# Reading a nanobody interface on an ArsR family regulator

The surface this nanobody covers is mostly helical, with a patch of leucines and alanine, a tryptophan, and an aspartate next to an arginine. It belongs to an ArsR family transcriptional regulator from Burkholderiaceae, of which the sequence may be one domain.

Target: MSFADRVLTALRADSQAMMTDLQLAKALGNADASKLSHHLLLLQDSGLVAKTATSGWRLTWAGHDRAEARSVA

Starting nanobody: EVQLVESGGGVVQPGGSLRLSCAASGFTISRYNMYWYRQAAGIERELIATILRDGRKRYVDSVKGRFTISRDNSENTMYLQMNSLRAEDTGLYYCARLHVGNPLAMYWGQGTLVTVSS

Modelled complex:
Amino acid sequence: MSFADRVLTALRADSQAMMTDLQLAKALGNADASKLSHHLLLLQDSGLVAKTATSGWRLTWAGHDRAEARSVA
Amino acid sequence: EVQLVESGGGVVQPGGSLRLSCAASGFTISRYNMYWYRQAAGIERELIATILRDGRKRYVDSVKGRFTISRDNSENTMYLQMNSLRAEDTGLYYCARLHVGNPLAMYWGQGTLVTVSS
Repeated sequence: MSFADRVLTALRADSQAMMTDLQLAKALGNADASKLSHHLLLLQDSGLVAKTATSGWRLTWAGHDRAEARSVA
Repeated sequence: EVQLVESGGGVVQPGGSLRLSCAASGFTISRYNMYWYRQAAGIERELIATILRDGRKRYVDSVKGRFTISRDNSENTMYLQMNSLRAEDTGLYYCARLHVGNPLAMYWGQGTLVTVSS
């Protein structure tokens, strides 16, 4: 499972369906902040995540569909 | 190869209607979830509508009741019927499909421009 798929999976598993950068880094085993930020921007550009009003990240429906397809991998 | 080509954009008055088309080639459109996004100047693309493989449809609140996504599997084409258009609907409209294996990529069309002005 790619790092990008791990980010999408973590967001899908969250009970609020949104996470800050810090929450994501912790969920991903204290992932490197620069690497995580880079992947979030690429995922946003691909339409799979979006910024929330509270400076967090949320899956778009396309992000949910992608994470769901990878849940059995 | 996978290609998506949007068409049907144009200039309309507020309250007008447009029908956008997304012609797909290189894959069978009914086997994939398909998405419509739009992008206003200076803003990131916004997902606005989805048609799932099983035919279920999803819309964001800002377009619900005004926009209808559909597909014609015999023509391998997806549509977006846009009614009661508003100035806020102005933007470049893209159809999209998930990329297999790479979550950092999507298949995108080139976009079709919709301008709603009085």

Numbering is sequential along each chain and follows no antibody scheme. All structures and outcomes here are computed predictions, plausible but untested by experiment.

At the start, binder N33 and Y35 in CDR1 hydrogen-bond to target D65, and binder R58 in CDR2 forms a salt bridge with it. Binder L47, R58 and V60 surround target W61. CDR3 runs past target R66 to the leucine patch, while the framework meets target S46 and G47. Each trial modifies the incumbent, the best design so far, and is compared with it.

## Trial 1: L98T/G101S

What happens when two CDR3 positions acquire hydroxyl groups?

Result: L98T/G101S is a large predicted loss. Binder L98 rests against target D65 and R66, and the binder's G101 backbone hydrogen-bonds to that arginine. The variant cannot be placed reliably, and neither swap can be singled out.

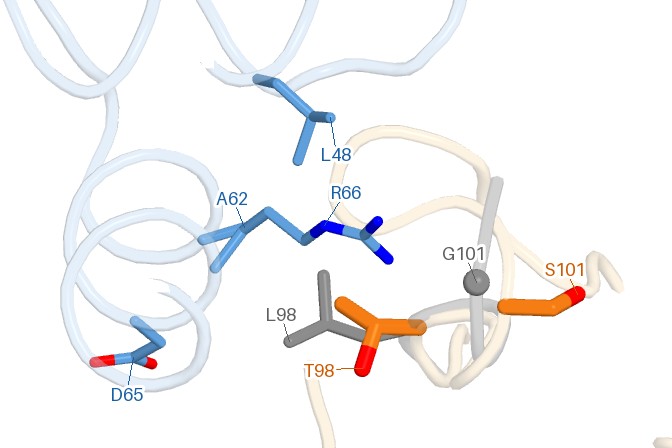
L98T/G101S laid onto the earlier pose near target L48, A62, D65 and R66, with old side chains gray, new ones orange and target residues blue. The close-ups each come from a single predicted structure, whose polar contacts are dashed; the description keeps to bonds found in a majority of the models.

## Trial 2: Y35N

Can a smaller polar residue replace this CDR1 tyrosine?

Result: Y35N is predicted to bind much more weakly, with no dependable pose. The tyrosine both touches target A62 and hydrogen-bonds to target D65. Asparagine is probably too short to do both jobs.

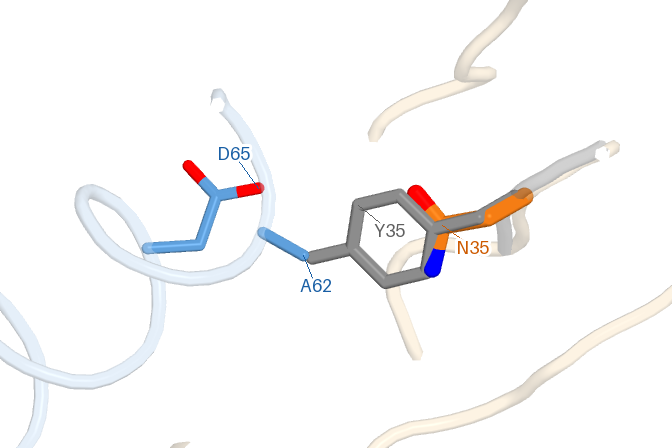
Y35N laid onto the earlier pose, beside target A62 and D65.

## Trial 3: R58W

How does a binder tryptophan fare beside the target's own?

Result: R58W ranks far lower. Arginine lies against target W61 and pairs with target D65, whereas the variant finds no clear placement. The lost charge or the rigid bulk could be responsible.

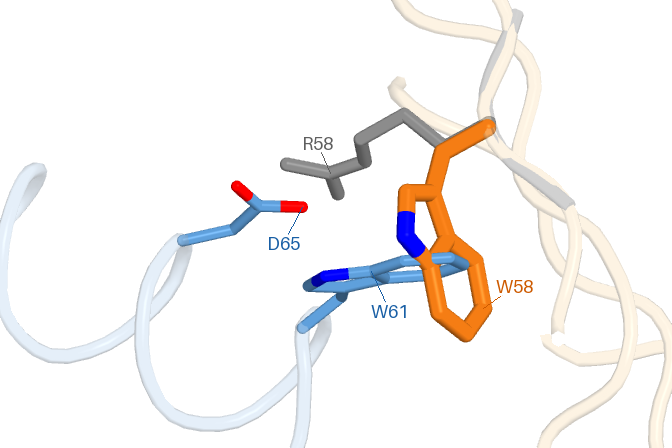
R58W superimposed on the earlier pose, with target W61 and D65.

## Trial 4: L52K

What does an extra positive charge in CDR2 do?

Result: L52K is predicted to bind more tightly and becomes the incumbent. Leucine only grazes target D65, but lysine forms a salt bridge with it, the likely source of the gain. Binder R58 gives up its own bridge, and binder M106 eases off target S46. Meanwhile, binder T50, L98 and the V100 backbone gain contacts with target W61, A62 and R66, respectively.

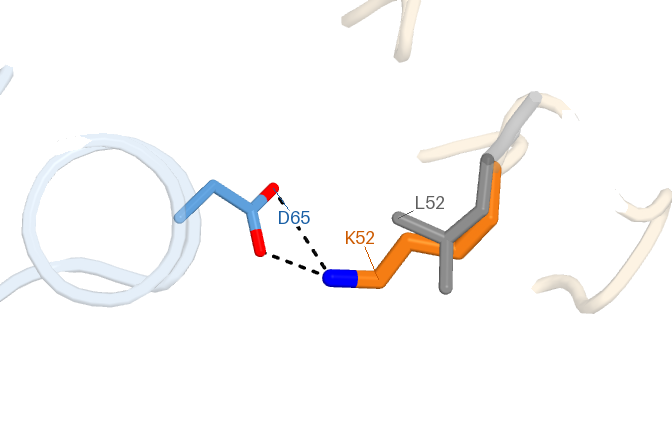
L52K beside target D65.

## Trial 5: G101L/M106W

What if two lightly engaged CDR3 residues grow larger?

Result: The predicted effect of G101L/M106W is strongly negative. Binder G101 skims target R66, and binder M106 skims target S46, L48 and A62. No trustworthy pose emerges afterward, perhaps because one or both replacements crowd the interface.

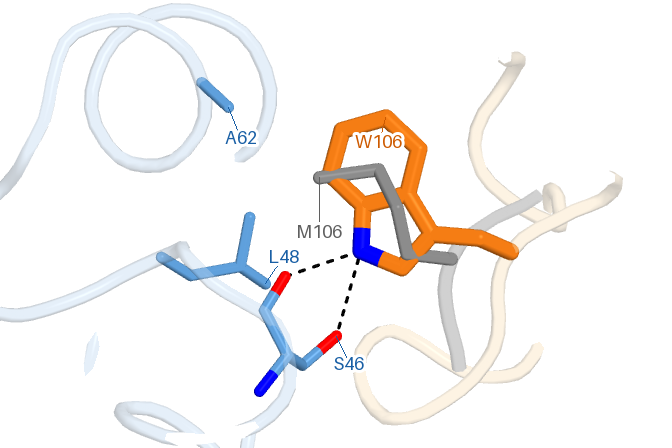
M106W with target S46, L48 and A62.

## Trial 6: K57T/Y59V

Do smaller, branched side chains at the edge of CDR2 matter?

Result: K57T/Y59V ranks higher, and both swaps are carried forward. Binder position 57 has no lasting target contact before or after, and position 59 still just brushes target W61. The contacts do not explain the gain.

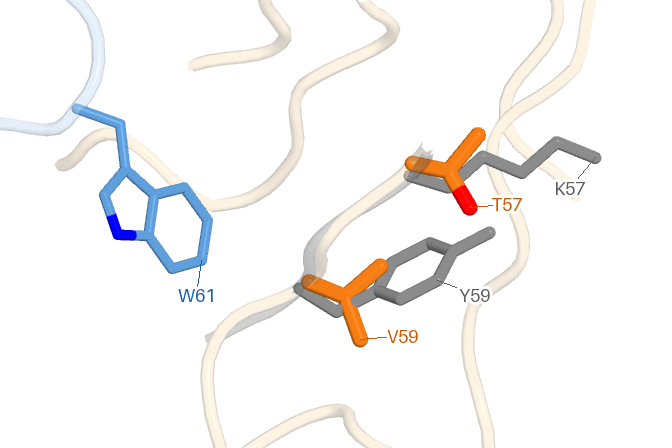
K57T/Y59V with target W61.

## Trial 7: G101V/M106H

How do valine and histidine suit these CDR3 positions?

Result: G101V/M106H is predicted to destabilize the complex greatly. Light contacts with target R66, S46, L48 and A62 give way to an unresolved placement. Valine may restrict a turn that glycine allows, but histidine could also contribute.

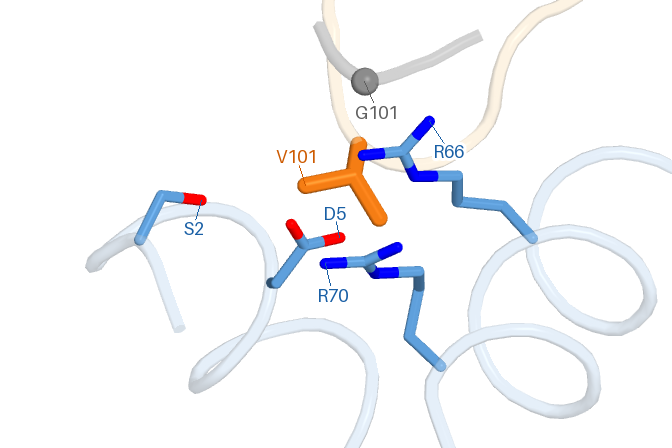
G101V laid onto the earlier pose, with target S2, D5, R66 and R70.

## Trial 8: T50I/G101R

What comes of a greasier CDR2 and a more positive CDR3?

Result: T50I/G101R ranks far lower and yields no convincing pose. Binder T50 sits against target W61, and binder G101 lies near target R66. Isoleucine might crowd the tryptophan, or the two arginines might repel.

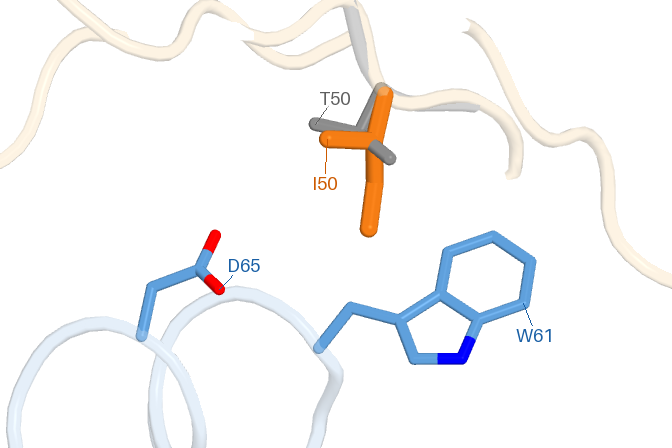
T50I superimposed on the earlier pose, with target W61 and D65.

## Trial 9: N102D/A105L

What happens with an acid and a leucine flanking binder P103 and L104?

Result: N102D/A105L is a predicted gain and gives the new incumbent. As before, binder positions 102 and 105 only graze target R66 and S46, respectively. The backbone hydrogen bond to target S46 passes from binder L104 to P103, and binder M106 settles against that serine again. A better-seated loop or attraction between aspartate and target R66 may help, though neither swap is tested alone.

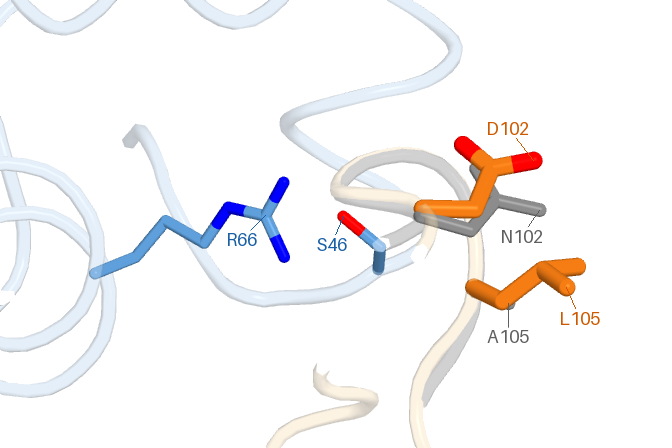
N102D/A105L with target S46 and R66.

## Trial 10: G101S

What does this serine do by itself?

Result: G101S leaves predicted binding about unchanged, so the incumbent stays. Like glycine, serine makes only glancing contact with target R66. This points toward L98T as the problem in trial 1, although the surrounding design now differs.

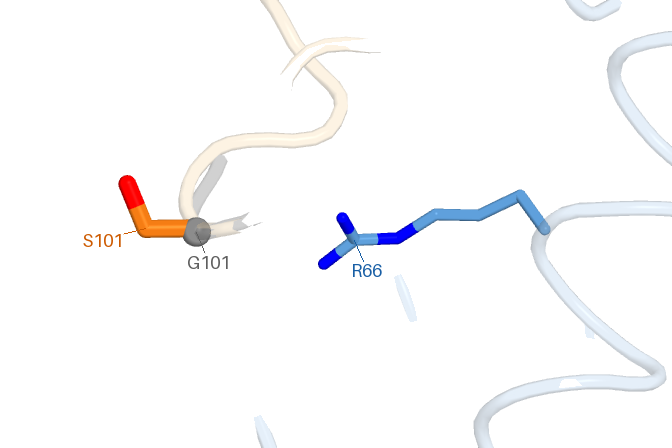
G101S beside target R66.

## Trial 11: R58I/P103W

How do two hydrophobic replacements fare, one in CDR2 and one in CDR3?

Result: R58I/P103W is predicted to bind far more weakly. Isoleucine keeps contact with target W61. Binder P103 nestles against target A4, D5 and R66 and bonds to target S46, but tryptophan finds no steady partner. Binder L104 also leaves target A4, and binder D102 approaches the like-charged target D5. Losing proline plausibly unseats the loop, though R58I may contribute.

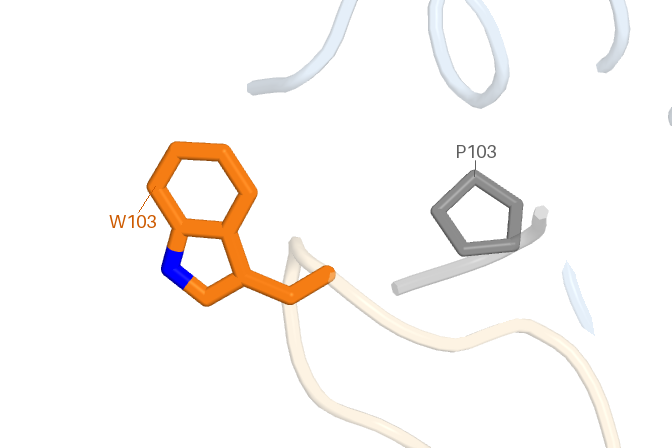
P103W, with the old binder laid onto the new pose.

## Trial 12: R58K/P103Q

What if position 58 keeps its charge and position 103 turns polar?

Result: R58K/P103Q brings a large predicted loss. Lysine still meets target W61, but glutamine holds none of proline's contacts, and binder L104 leaves target A4 and L42. A new salt bridge from binder D102 to target R70 evidently does not compensate. Proline's removal is again the likelier cause.

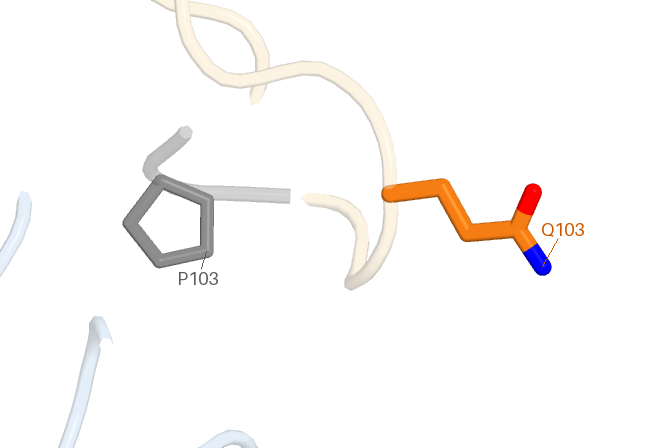
P103Q, with the old binder superimposed on the new pose.

## Trial 13: L98I/D102L

What follows from moving a leucine's branch and replacing an acid with leucine?

Result: L98I/D102L ranks far lower. Isoleucine retains target A62, D65 and R66, and the new leucine reaches target S2. Binder L105 gains target S46 and L48, yet binder P103 loses target A4 and D5. The new contacts appear to come at the cost of the proline's seat.

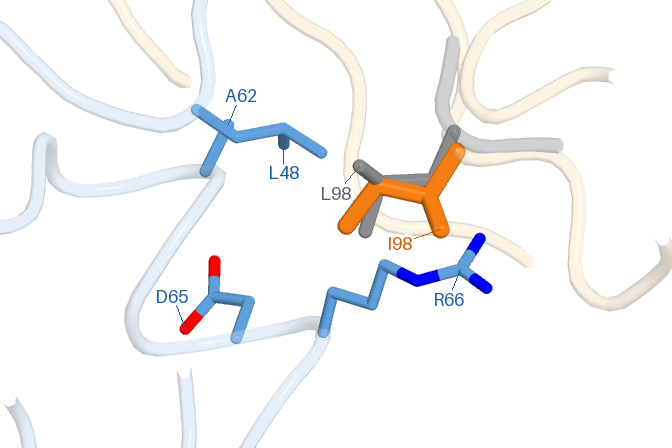
L98I with target L48, A62, D65 and R66.

## Trial 14: Y35L

Can a purely hydrophobic residue stand in for the CDR1 tyrosine?

Result: Y35L is predicted to destabilize the complex severely, leaving its arrangement uncertain. Leucine might touch target A62 but cannot supply the hydrogen bond to target D65. Together with Y35N, this suggests that the site needs both the ring's reach and its polar tip.

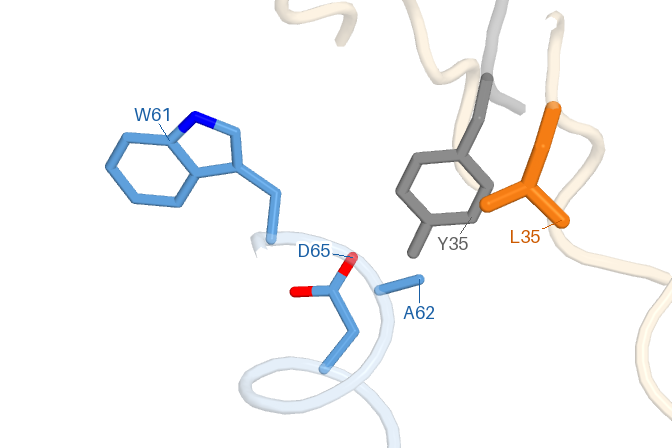
Y35L with target W61, A62 and D65.

## Trial 15: P103D/L104M

How does CDR3 respond to an acid followed by a flexible hydrophobe?

Result: The predicted effect of P103D/L104M is negative. Aspartate loses proline's contacts, while methionine trades leucine's fit against target A4, L42 and L43 for a backbone hydrogen bond to target R66. Binder D102 also nears target D5. Lost hydrophobic contact and charge repulsion may both count.

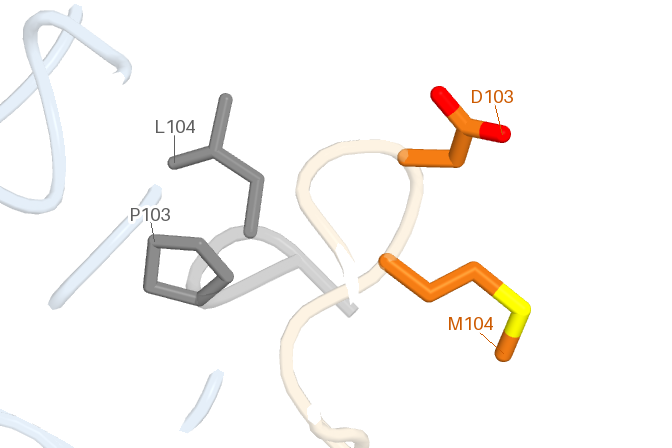
P103D/L104M, with the old binder laid onto the new pose.

## Trial 16: D102W

What does a large aromatic ring do at this lightly engaged position?

Result: D102W is predicted to bind more weakly. Where aspartate merely brushes target R66, tryptophan reaches target S2, A4, H39 and L42. Binder P103, however, comes away from target A4 and D5, suggesting that ring and proline compete for one patch.

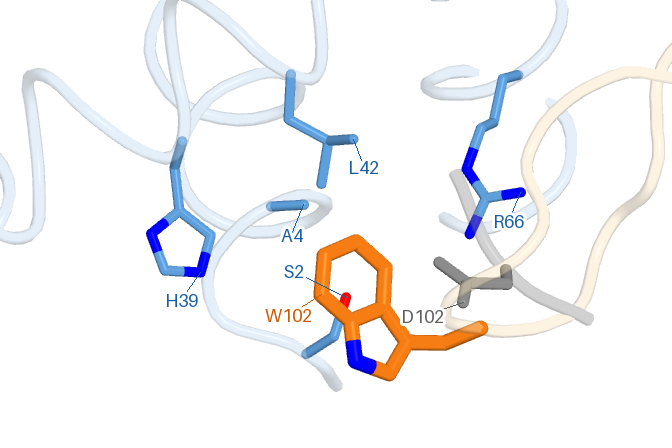
D102W with target S2, A4, H39, L42 and R66.

## Trial 17: V100E

Does another acid near target R66 change anything?

Result: V100E ranks about the same and is not kept. Both residues hydrogen-bond to target R66 through the backbone, which may explain the indifference to the side chain. Binder M106 loses its close contact with target S46.

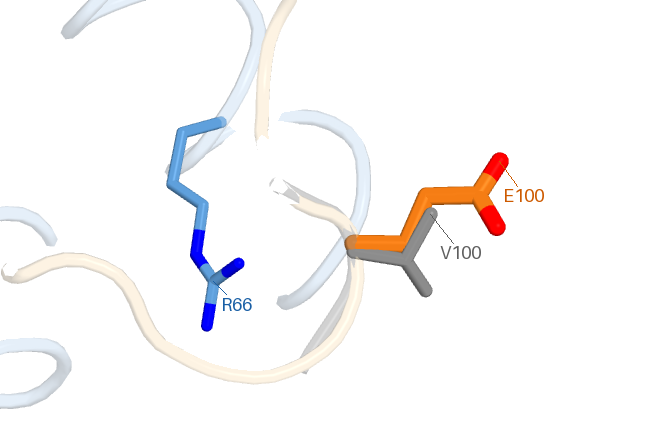
V100E beside target R66.

## Trial 18: L98V/D102G

What happens when two CDR3 side chains shrink?

Result: L98V/D102G is a large predicted loss. Valine keeps target A62 and R66 but no longer reaches target D65. Glycine gains a backbone hydrogen bond to target R66, while binder P103 loses target A4 and D5. Shorter reach, a looser loop or both could be responsible.

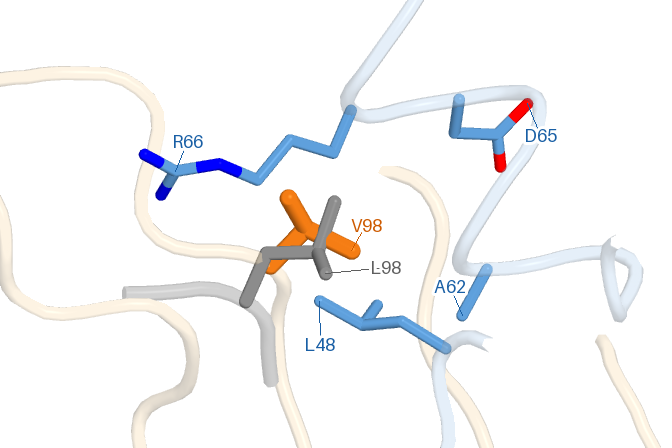
L98V with target L48, A62, D65 and R66.

## The design with L52K/K57T/Y59V/N102D/A105L

The incumbent from trial 9 is the best overall. It ranks far higher than the start, and its interface is modelled with confidence.

Final nanobody: EVQLVESGGGVVQPGGSLRLSCAASGFTISRYNMYWYRQAAGIERELIATIKRDGRTRVVDSVKGRFTISRDNSENTMYLQMNSLRAEDTGLYYCARLHVGDPLLMYWGQGTLVTVSS

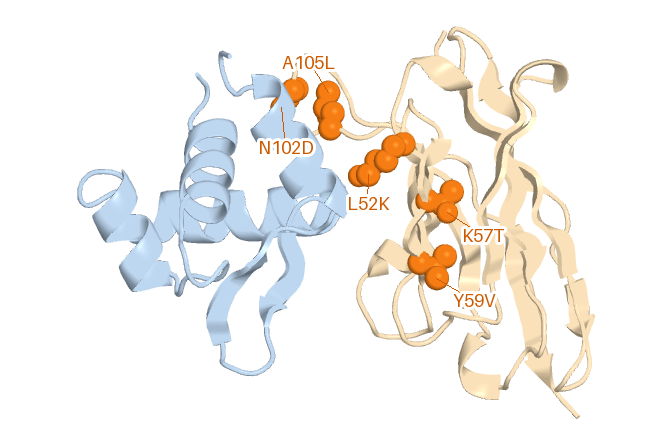
The final complex, with the target pale blue, the binder pale orange and side chains that differ from the start as orange spheres.

## What does this target want from a binder?

Around target D65, the predictions favor hydrogen-bond donors and a positive charge: binder N33, a tyrosine at 35 and a lysine at 52, with leucine at 98 alongside. Target W61 is cradled by binder L47, T50, R58 and V60, and tryptophan at 58 is disfavored. Binder framework residues Y37, E44, R45 and W108 line target Q44 through G47, though no trial tests them.

In CDR3, the predictions favor proline at 103 against target A4 and D5, leucine at 104 against target L42 and L43, and backbone hydrogen bonds from 99 and 100 to target R66. Binder position 100 accepts valine or glutamate, and 101 accepts glycine or serine. The binder pairs T57/V59 and D102/L105 are supported only as pairs.

The predictions argue against replacing binder Y35 and, on the evidence of paired swaps, against replacing L98 or P103 or putting bulk at 101. New contacts are a poor trade when they displace the proline: every variant modelled with position 103 away from target A4 and D5 ranks lower.